A lone arginine stands out among the acidic side chains at this site on the tandem-95 repeat protein of Vibrio parahaemolyticus. The starting binder, an 80-residue miniprotein, meets the site mainly through its second helix and first strand. All structures and outcomes here are computed rather than measured, and real binding may differ.

Target: NFTVASVADIVADKATVVEDTPTIINVLSNDTFESTDKVVSLDADNGPKNGSVIVNNDGTVTYTPDDNYVGKDTFTYVVTSGGVSESTTVTVNVTPVNDAPVAKDDIATTQEDTAVTIDVLPNDTDIDGDTLRIDSASVPSDQGTVEIVDGKLVFTPAENFNGDAEITYTVTDGELTDEAKVRVTVKPVNDGPTIKVDAVERITE

Starting binder: DDDDEEEIEEAINILIKLLEIRSKLTKEIKEGKGNRKTYEKRKKIFKIIFKLLDYLVSKGFKYIHKNENGELIINIYKKQ

The two are predicted to dock like this:
């Protein structure tokens, strides 16, 4: 019984696999044979050094990295069709597993034409206990601009904009990210006319 | 203060070196050449970079940062 957690296709004779995760690789997706009688086999002399590989009934292969291995591995497979064989070496890049941070949405309020600083990190969590940092932020240009200043968001509403703005940001633990939003309520500024009492100064009658 | 100026200059020099190292590690990873040590080193360097930035903020600096295609870009300014 062969449990598979993910599937990868070959791109330019390369495959990316997460550590500790048996992965199905579709080796025929990169092959130039046109016949439907293709047979996939493994070159036993050029098998992986840091994992194992088997051929599946459908012509795909399953690569299983050794426990806790991260790094490069290679294996060579052979496709035979109509008595013609072609061998290809696959480079496997085994990447580390890491738990992504969990970002949570925030809210903020400011007035028209007034920038606001928003600290989004206190409600974000990382199960591994890593210190989190803001990785990126954006907002539609008709709502305003946003920058990451000293680890916090600084949102500046667009000129004369009022209403709800939506900042999209990502948080990172240094390797993985998660996305969340900030809804900023931008209140209008009362610019009503100022009534002067010049007419009162001229009451004489 | 002369002692703070020397510490600040050292912190900035270290920060620049760490950003260069991180960029090289990111390139190695994008090229499929990374191993566990590569990923662990990049994550540790990331943490040190932001600790140095926090120190600079405590000394009257401000920074703006962004991530462009995996590259960490940091602009540092002295407050008036």
């Amino acid at each position: 019984n062969f449990t598979v957690a993910s599937v990868a296709d070959i791109v330019a004779d390369k495959a990316t696999v997460v550590e500790d995760t048996p992965t199905i690789i579709n080796v025929l997706s990169n092959d130039t044979f046109e016949s439907t009688d293709k047979v996939v086999s493994l070159d036993a002399d050029n098998g992986p050094k840091n994992g194992s590989v088997i051929v599946n009934n459908d012509g795909t292969v399953t690569y299983t990295p050794d426990d806790n291995y991260v790094g490069k591995d290679t294996f060579t497979y052979v496709v035979t069709s109509g008595g013609v064989s072609e061998s290809t070496t696959v480079t496997v890049n085994v990447t580390p597993v890491n738990d992504a941070p969990v970002a949570k949405d925030d809210i903020a309020t400011t007035q028209e034409d007034t920038a606001v600083t928003i600290d989004v990190l206190p409600n974000d969590t990382d199960i591994d206990g890593d210190t989190l940092r803001i990785d990126s932020a954006s907002v539609p240009s008709d709502q305003g601009t946003v920058e990451i200043v000293d680890g916090k968001l600084v949102f500046t509403p667009a000129e004369n904009f009022n209403g709800d703005a939506e900042i999209t940001y990502t948080v990172t633990d240094g390797e993985l990210t998660d996305e969340a939003k900030v809804r900023v309520t931008v209140k209008p500024v009362n610019d009503g006319p100022t009534i002067k009492v010049d007419a009162v100064e001229r009451i004489t009658e | 203060d002369d002692d703070d100026e020397e510490e600040i200059e050292e912190a900035i020099n270290i920060l620049i070196k760490l950003l260069e190292i991180r960029s090289k590690l990111t390139k190695e990873i994008k090229e499929g050449k990374g191993n566990r040590k590569t990923y662990e080193k990049r994550k540790k360097i990331f943490k040190i970079i932001f600790k140095l930035l926090d120190y600079l903020v405590s000394k009257g600096f401000k920074y703006i940062h962004k991530n462009e295609n995996g590259e960490l870009i940091i602009n540092i300014y002295k407050k008036q």

Each mutant makes replacements in the incumbent, the best binder so far, and is compared with it.

## Mutant 1: Val57Asn

Val57, in the second helix, rests against target Asp150. Predicted binding strength for Val57Asn seems level with the incumbent, which stays. The new amide hydrogen-bonds to Asp150 while binder Tyr63 loses its bond to target Gly151, possibly an even trade.

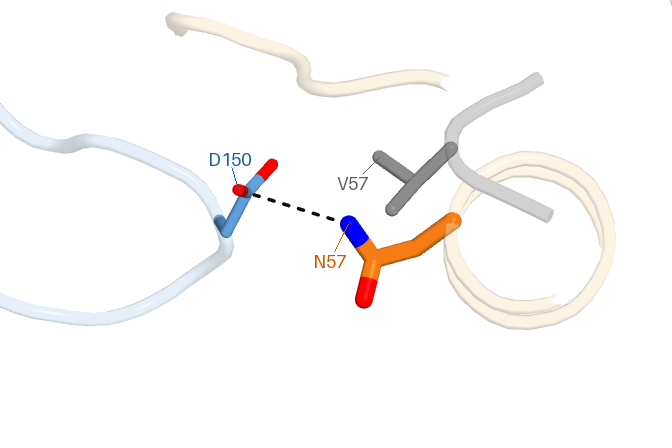
Val57Asn beside target Asp150, with the old side chain gray, the new one orange and target residues blue. These views use one predicted model apiece and draw its polar contacts as dashes; the text counts only contacts that most of the models share.

## Mutant 2: Val57Ser, Lys62Pro, Lys66Ala

Val57 contacts target Asp150, while on the strand Lys62 lies against target Val149 and Lys66 grazes Asp135. Calculations indicate that the combination strongly disfavors complex formation. No reliable binding mode emerges. Proline may distort the pairing strand, although its effect is not isolated.

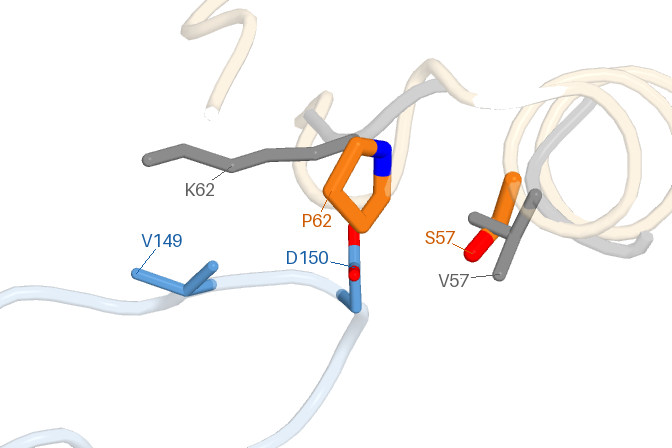
Val57Ser and Lys62Pro, overlaid on the earlier pose, with target Val149 and Asp150.

## Mutant 3: Phe46Tyr

Phe46, in the second helix, covers target Arg133, Thr172 and Gly174. With tyrosine there, the predicted verdict is severe impairment. The ring keeps all three partners; binder Lys43 gains target Glu175 and binder Val57 loses Asp150. These shifts hardly explain the drop, though the hydroxyl may fit poorly.

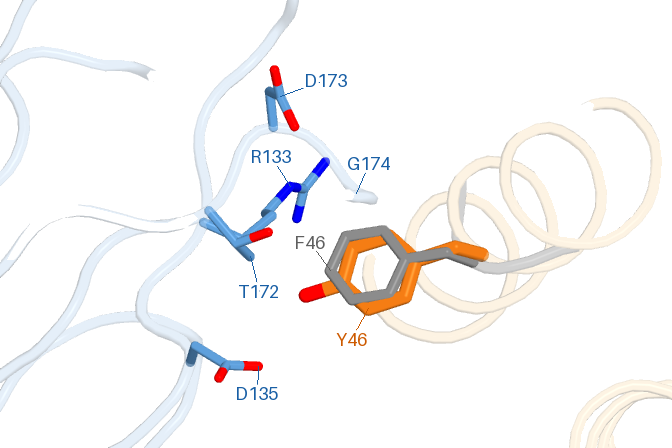
Phe46Tyr with target Arg133, Thr172 and Gly174.

## Mutant 4: Tyr39Arg, Phe46Leu, Lys62Pro

Tyr39, in the second helix, leans on target Val70 and Pro96; Phe46 covers the Arg133 patch, and Lys62 meets Val149. Modelled binding seems far weaker than the incumbent's. The binder cannot be placed with confidence. Proline again comes under suspicion, but any of the three could contribute.

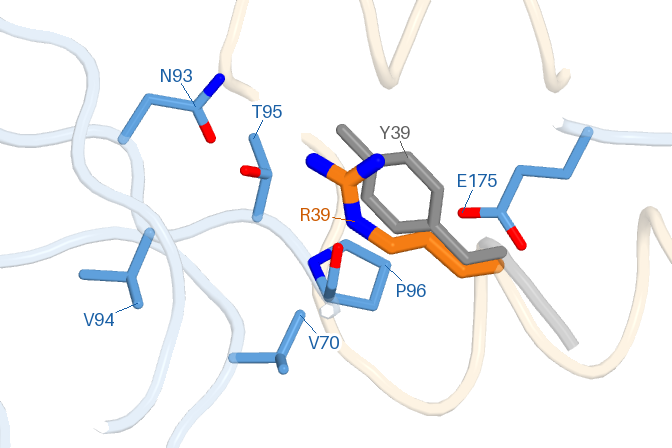
Tyr39Arg, overlaid on the earlier pose, near target Val70, Pro96 and Glu175.

## Mutant 5: Lys43His, Val57Arg, Lys62Asn

Lys43, in the second helix, forms a salt bridge with target Asp130 and touches Asp173. Val57 and Lys62 contact target Asp150 and Val149, respectively. The calculations weigh heavily against this complex. Its geometry is uncertain. Histidine is shorter than lysine and mostly neutral, so a lost salt bridge is one candidate cause.

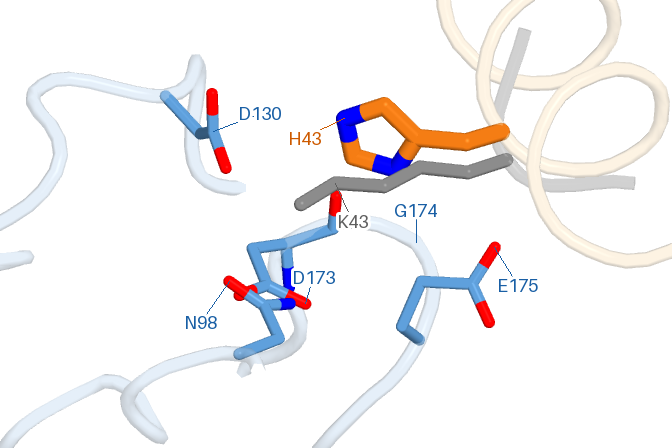
Lys43His with target Asp130, Asp173 and Glu175.

## Mutant 6: Ile29Met, Asp54Glu, Asn67Arg

Ile29, in the first helix, brushes target Asn93. Asp54, in the second, pairs with target Arg133, and strand residue Asn67 hydrogen-bonds to Asp135. If all three are replaced, the expected result is major impairment. Met29 has no lasting partner, Glu54 keeps the salt bridge, and Arg67 forms one with Asp135. Binder Arg22 and Arg42 also gain bonds, so the contacts leave the decline unexplained.

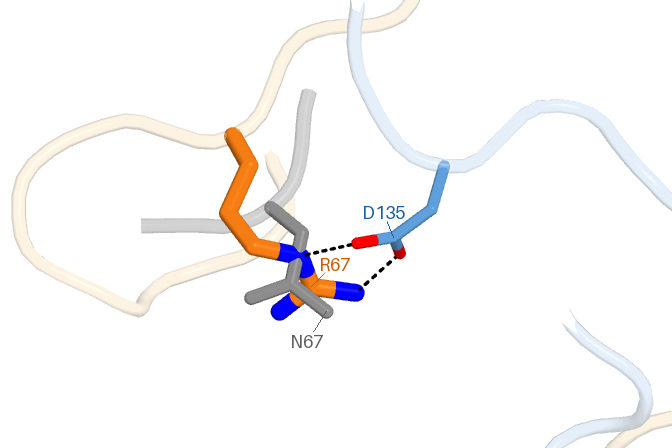
Asn67Arg with target Asp135.

## Mutant 7: Phe50Val

Phe50, in the second helix, lies against target Arg133. Predicted binding for Phe50Val is weaker than for the incumbent. Valine touches target Thr131 and Arg133, and binder Arg42 gains a salt bridge, but binder Ile64 loses target Glu147 and Val149. A short side chain probably covers the arginine less well and lets the binder shift.

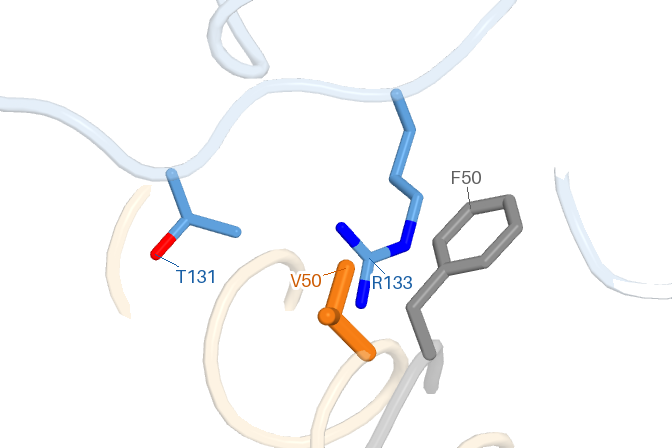
Phe50Val with target Thr131 and Arg133.

## Mutant 8: Tyr63His

Tyr63, on the strand, pairs backbone to backbone with target Asp150, rests against it and hydrogen-bonds to the Gly151 backbone. Calculations indicate that histidine strongly disfavors association. No dependable arrangement is found. Since histidine offers the same backbone groups, the larger ring and its hydroxyl probably matter.

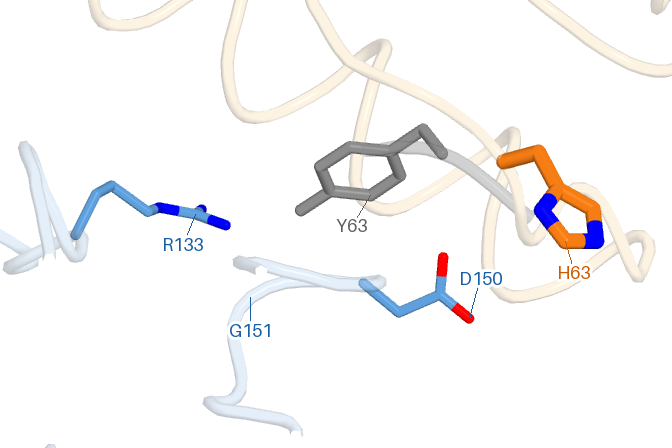
Tyr63His, overlaid on the earlier pose, with target Arg133, Asp150 and Gly151.

## Mutant 9: Arg36Lys, Tyr39Phe, Phe46Met

Arg36, in the second helix, forms a salt bridge with target Glu19, bonds to the Asn68 backbone and touches Val70. Tyr39 contacts target Val70 and Pro96, and Phe46 the Arg133 patch. The computed verdict on this trio is severe impairment. Although each replacement is fairly conservative, the model finds no convincing placement, and the cause is unresolved.

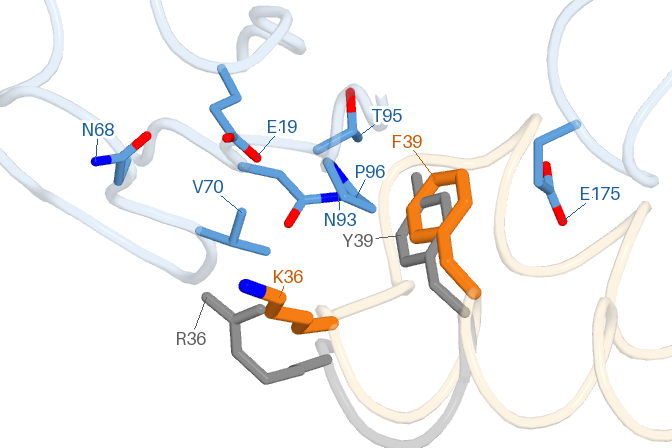
Arg36Lys and Tyr39Phe with target Glu19, Asn68, Val70 and Pro96.

## Mutant 10: His65Gln

His65, on the strand, pairs with the backbone of target Ile148, lies against that residue and hydrogen-bonds to the Ile134 backbone. Predicted binding strength for His65Gln is higher, and this mutant becomes the incumbent. Glutamine keeps all these interactions, while binder Ile64 loses target Val149. The contacts do not show why it gains; a flexible amide may reach Ile134 with better geometry.

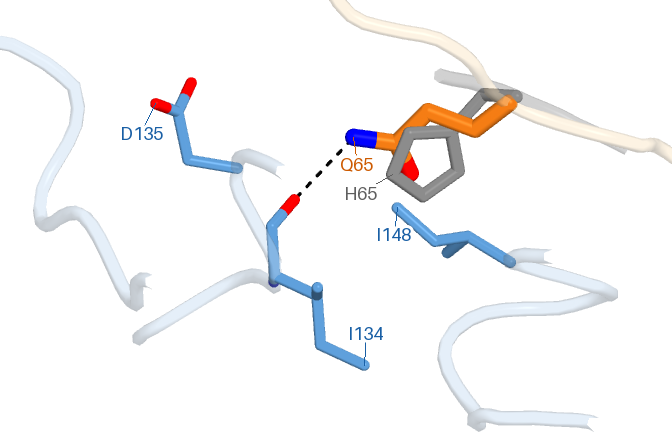
His65Gln with target Ile134, Asp135 and Ile148.

## Mutant 11: Arg36Leu

Arg36 engages target Glu19, Asn68 and Val70. Calculations indicate that leucine is about neutral toward complex formation, so the incumbent stands. Leu36 has no persistent partner, which suggests that this outlying patch contributes little.

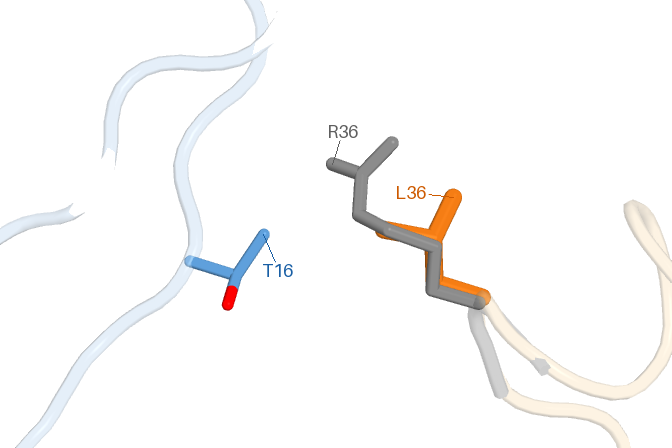
Arg36Leu near target Thr16, with the earlier binder overlaid on the new pose.

## Mutant 12: Arg42Lys, Phe46His, Lys51Ala

Along the second helix, Arg42 skims target Gly174 and Glu175, and Lys51 grazes Arg133. Phe46 now contacts target Arg133, Thr172, Asp173 and Gly174. With all three replaced, the forecast is essentially no change, and none is retained. His46 keeps Arg133 and Gly174, Lys42 brushes Gly174, and Ala51 has no steady partner. A smaller ring apparently suffices at position 46 in this setting.

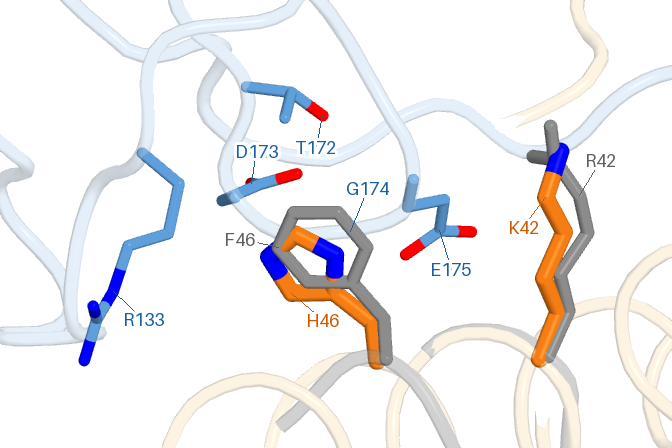
Arg42Lys and Phe46His with target Arg133, Gly174 and Glu175.

## Mutant 13: Tyr39Arg, Phe50Met, Asp54Glu

Tyr39 rests on target Val70 and Pro96, while Phe50 and Asp54 both engage Arg133. Modelled binding seems level with the incumbent, which remains. Met50 and Glu54 preserve the Arg133 contacts. Arg39 forms salt bridges with target Glu19 and Glu175 and bonds to Asn68, as binder Arg36 gives up its former partners. One arginine may simply stand in for the other.

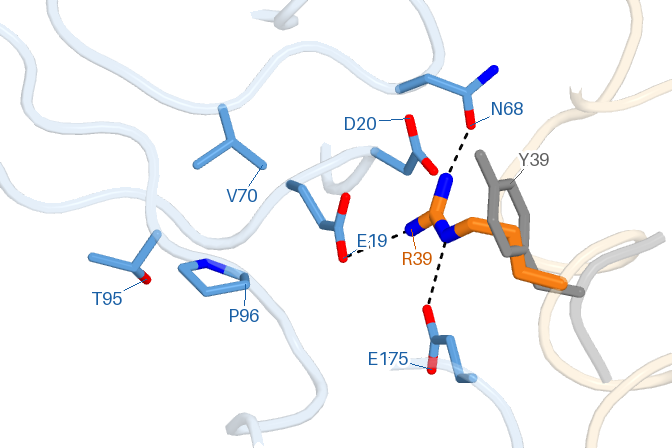
Tyr39Arg with target Glu19, Asn68 and Glu175.

## Mutant 14: Ala11Ser, Tyr39Lys, Phe46His

Ala11, in the first helix, has no regular target partner. Tyr39 contacts target Val70 and Pro96, and Phe46 spans Arg133 and Thr172 through Gly174. Calculations indicate that the set favors complex formation, and it is carried forward. Ser11 stays off the interface, Lys39 grazes target Glu175, and His46 retains only Gly174. Binder Arg36 leaves target Asn68 and Val70 and gains a salt bridge with Glu175. More positive charge near this acidic loop may help, but no single replacement can be credited.

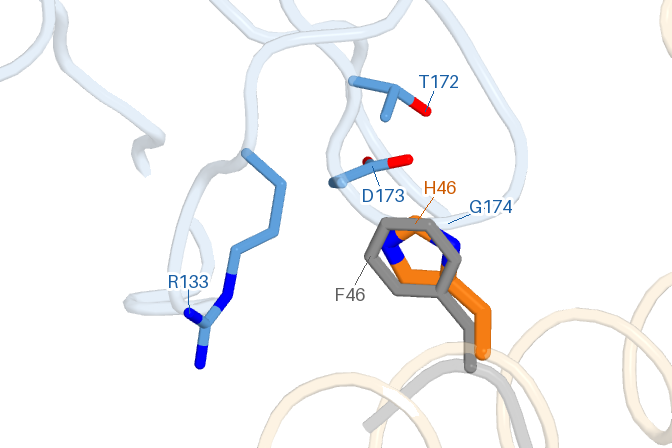
Phe46His with target Arg133, Thr172, Asp173 and Gly174.

## Mutant 15: Lys39Asn, Phe61Asn, Lys79Arg

Lys39 lightly contacts target Glu175, while strand residue Phe61 and loop residue Lys79 skim target Asp150. If these replacements are introduced, the prediction is major impairment. No trustworthy complex results. The original contacts are too slight to explain this; losing a charge at 39 or hydrophobic support for the fold at 61 might.

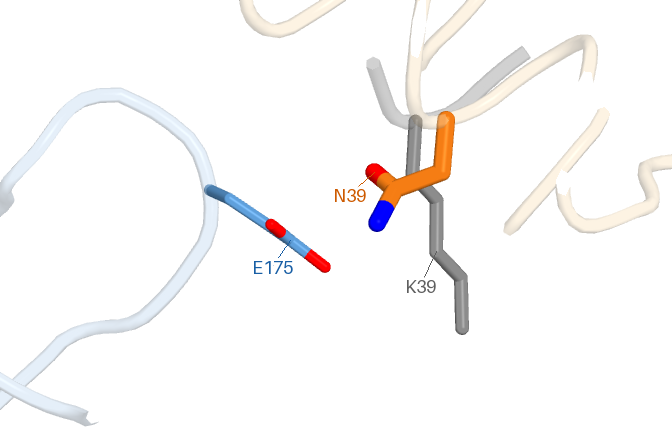
Lys39Asn, overlaid on the earlier pose, with target Glu175.

## Mutant 16: Gln65Leu

Gln65 bonds to the backbones of target Ile134 and Ile148. Computed binding for Gln65Leu is weaker than for the incumbent. Leucine keeps the Ile148 pairing and packing but loses the Ile134 bond. That bond, which histidine and glutamine both supply, likely accounts for the difference.

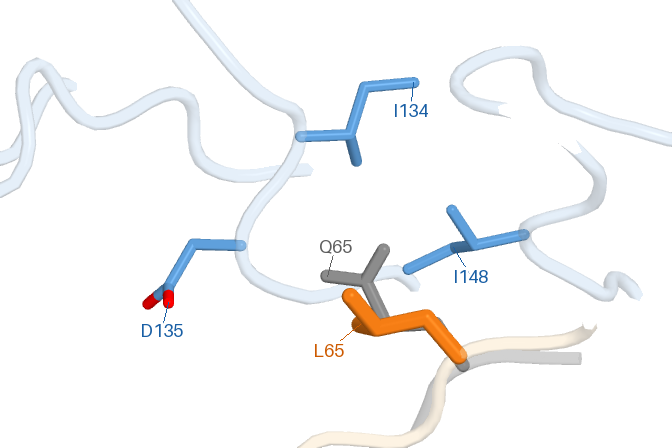
Gln65Leu with target Ile134, Asp135 and Ile148.

## Mutant 17: Gln65Val

Gln65 again starts out linking target Ile134 and Ile148. Calculations indicate that valine strongly disfavors the complex. The binder's position becomes uncertain. Valine lacks a polar tip, like leucine, and is shorter, so it may also sacrifice packing against Ile148.

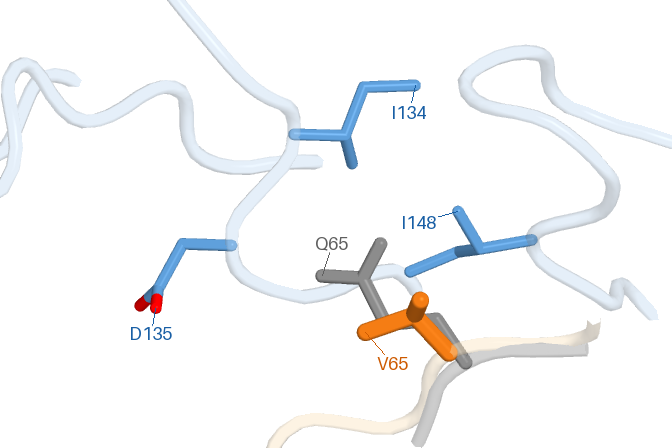
Gln65Val, overlaid on the earlier pose, with target Ile134, Asp135 and Ile148.

## Mutant 18: Arg42Lys

Arg42 makes glancing contact with target Gly174 and Glu175. With lysine there, the predicted verdict is no appreciable change, and arginine stays. Lys42 brushes only Gly174; either positive side chain seems adequate at this peripheral position.

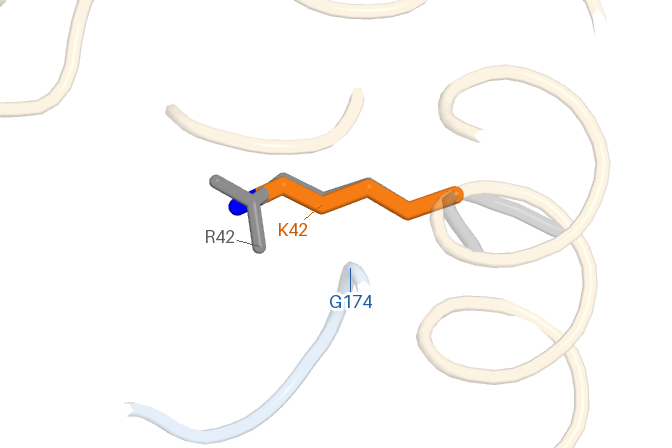
Arg42Lys near target Gly174, with the earlier binder overlaid on the new pose.

## What the target wants

The best design is mutant 14, which carries Ala11Ser, Tyr39Lys, Phe46His and His65Gln. Its interface is confidently modelled, and its predicted binding far exceeds that of the start.

Final binder: DDDDEEEIEESINILIKLLEIRSKLTKEIKEGKGNRKTKEKRKKIHKIIFKLLDYLVSKGFKYIQKNENGELIINIYKKQ

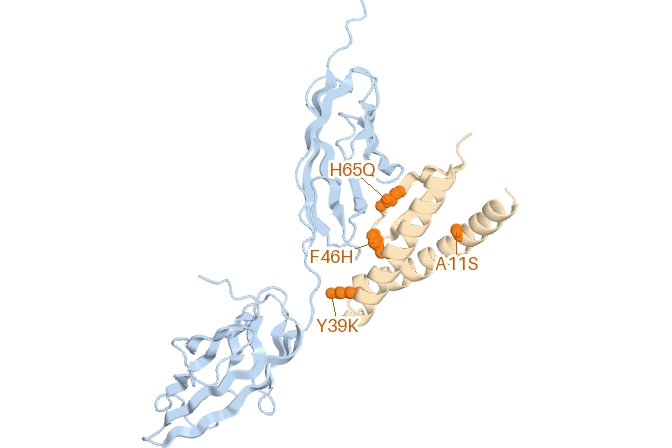
The final complex, with the target pale blue, the binder pale orange and the replaced side chains as orange spheres.

The predictions favor a binder strand paired with target Ile148 and Asp150. It needs tyrosine at 63 and a polar side chain at 65 that reaches the Ile134 backbone, with glutamine the best tried. Binder Asn67 adds hydrogen bonds to target Asp135.

On the helix, they favor meeting target Arg133 with a large nonpolar residue at 50 and an acid at 54. Binder Lys43 and Lys47 pair with target Asp130, and Arg36 with Glu175, though Arg36 seemed dispensable in an earlier design. The best design has lysine at 39 and histidine at 46, a benefit seen only in combination. Positions 42 and 57 each accept a modest replacement.

The predictions argue against tyrosine at 46, valine at 50, histidine at 63, and leucine or valine at 65. Proline at 62 is suspect, though never tested alone. Extra salt bridges do not by themselves improve predicted binding.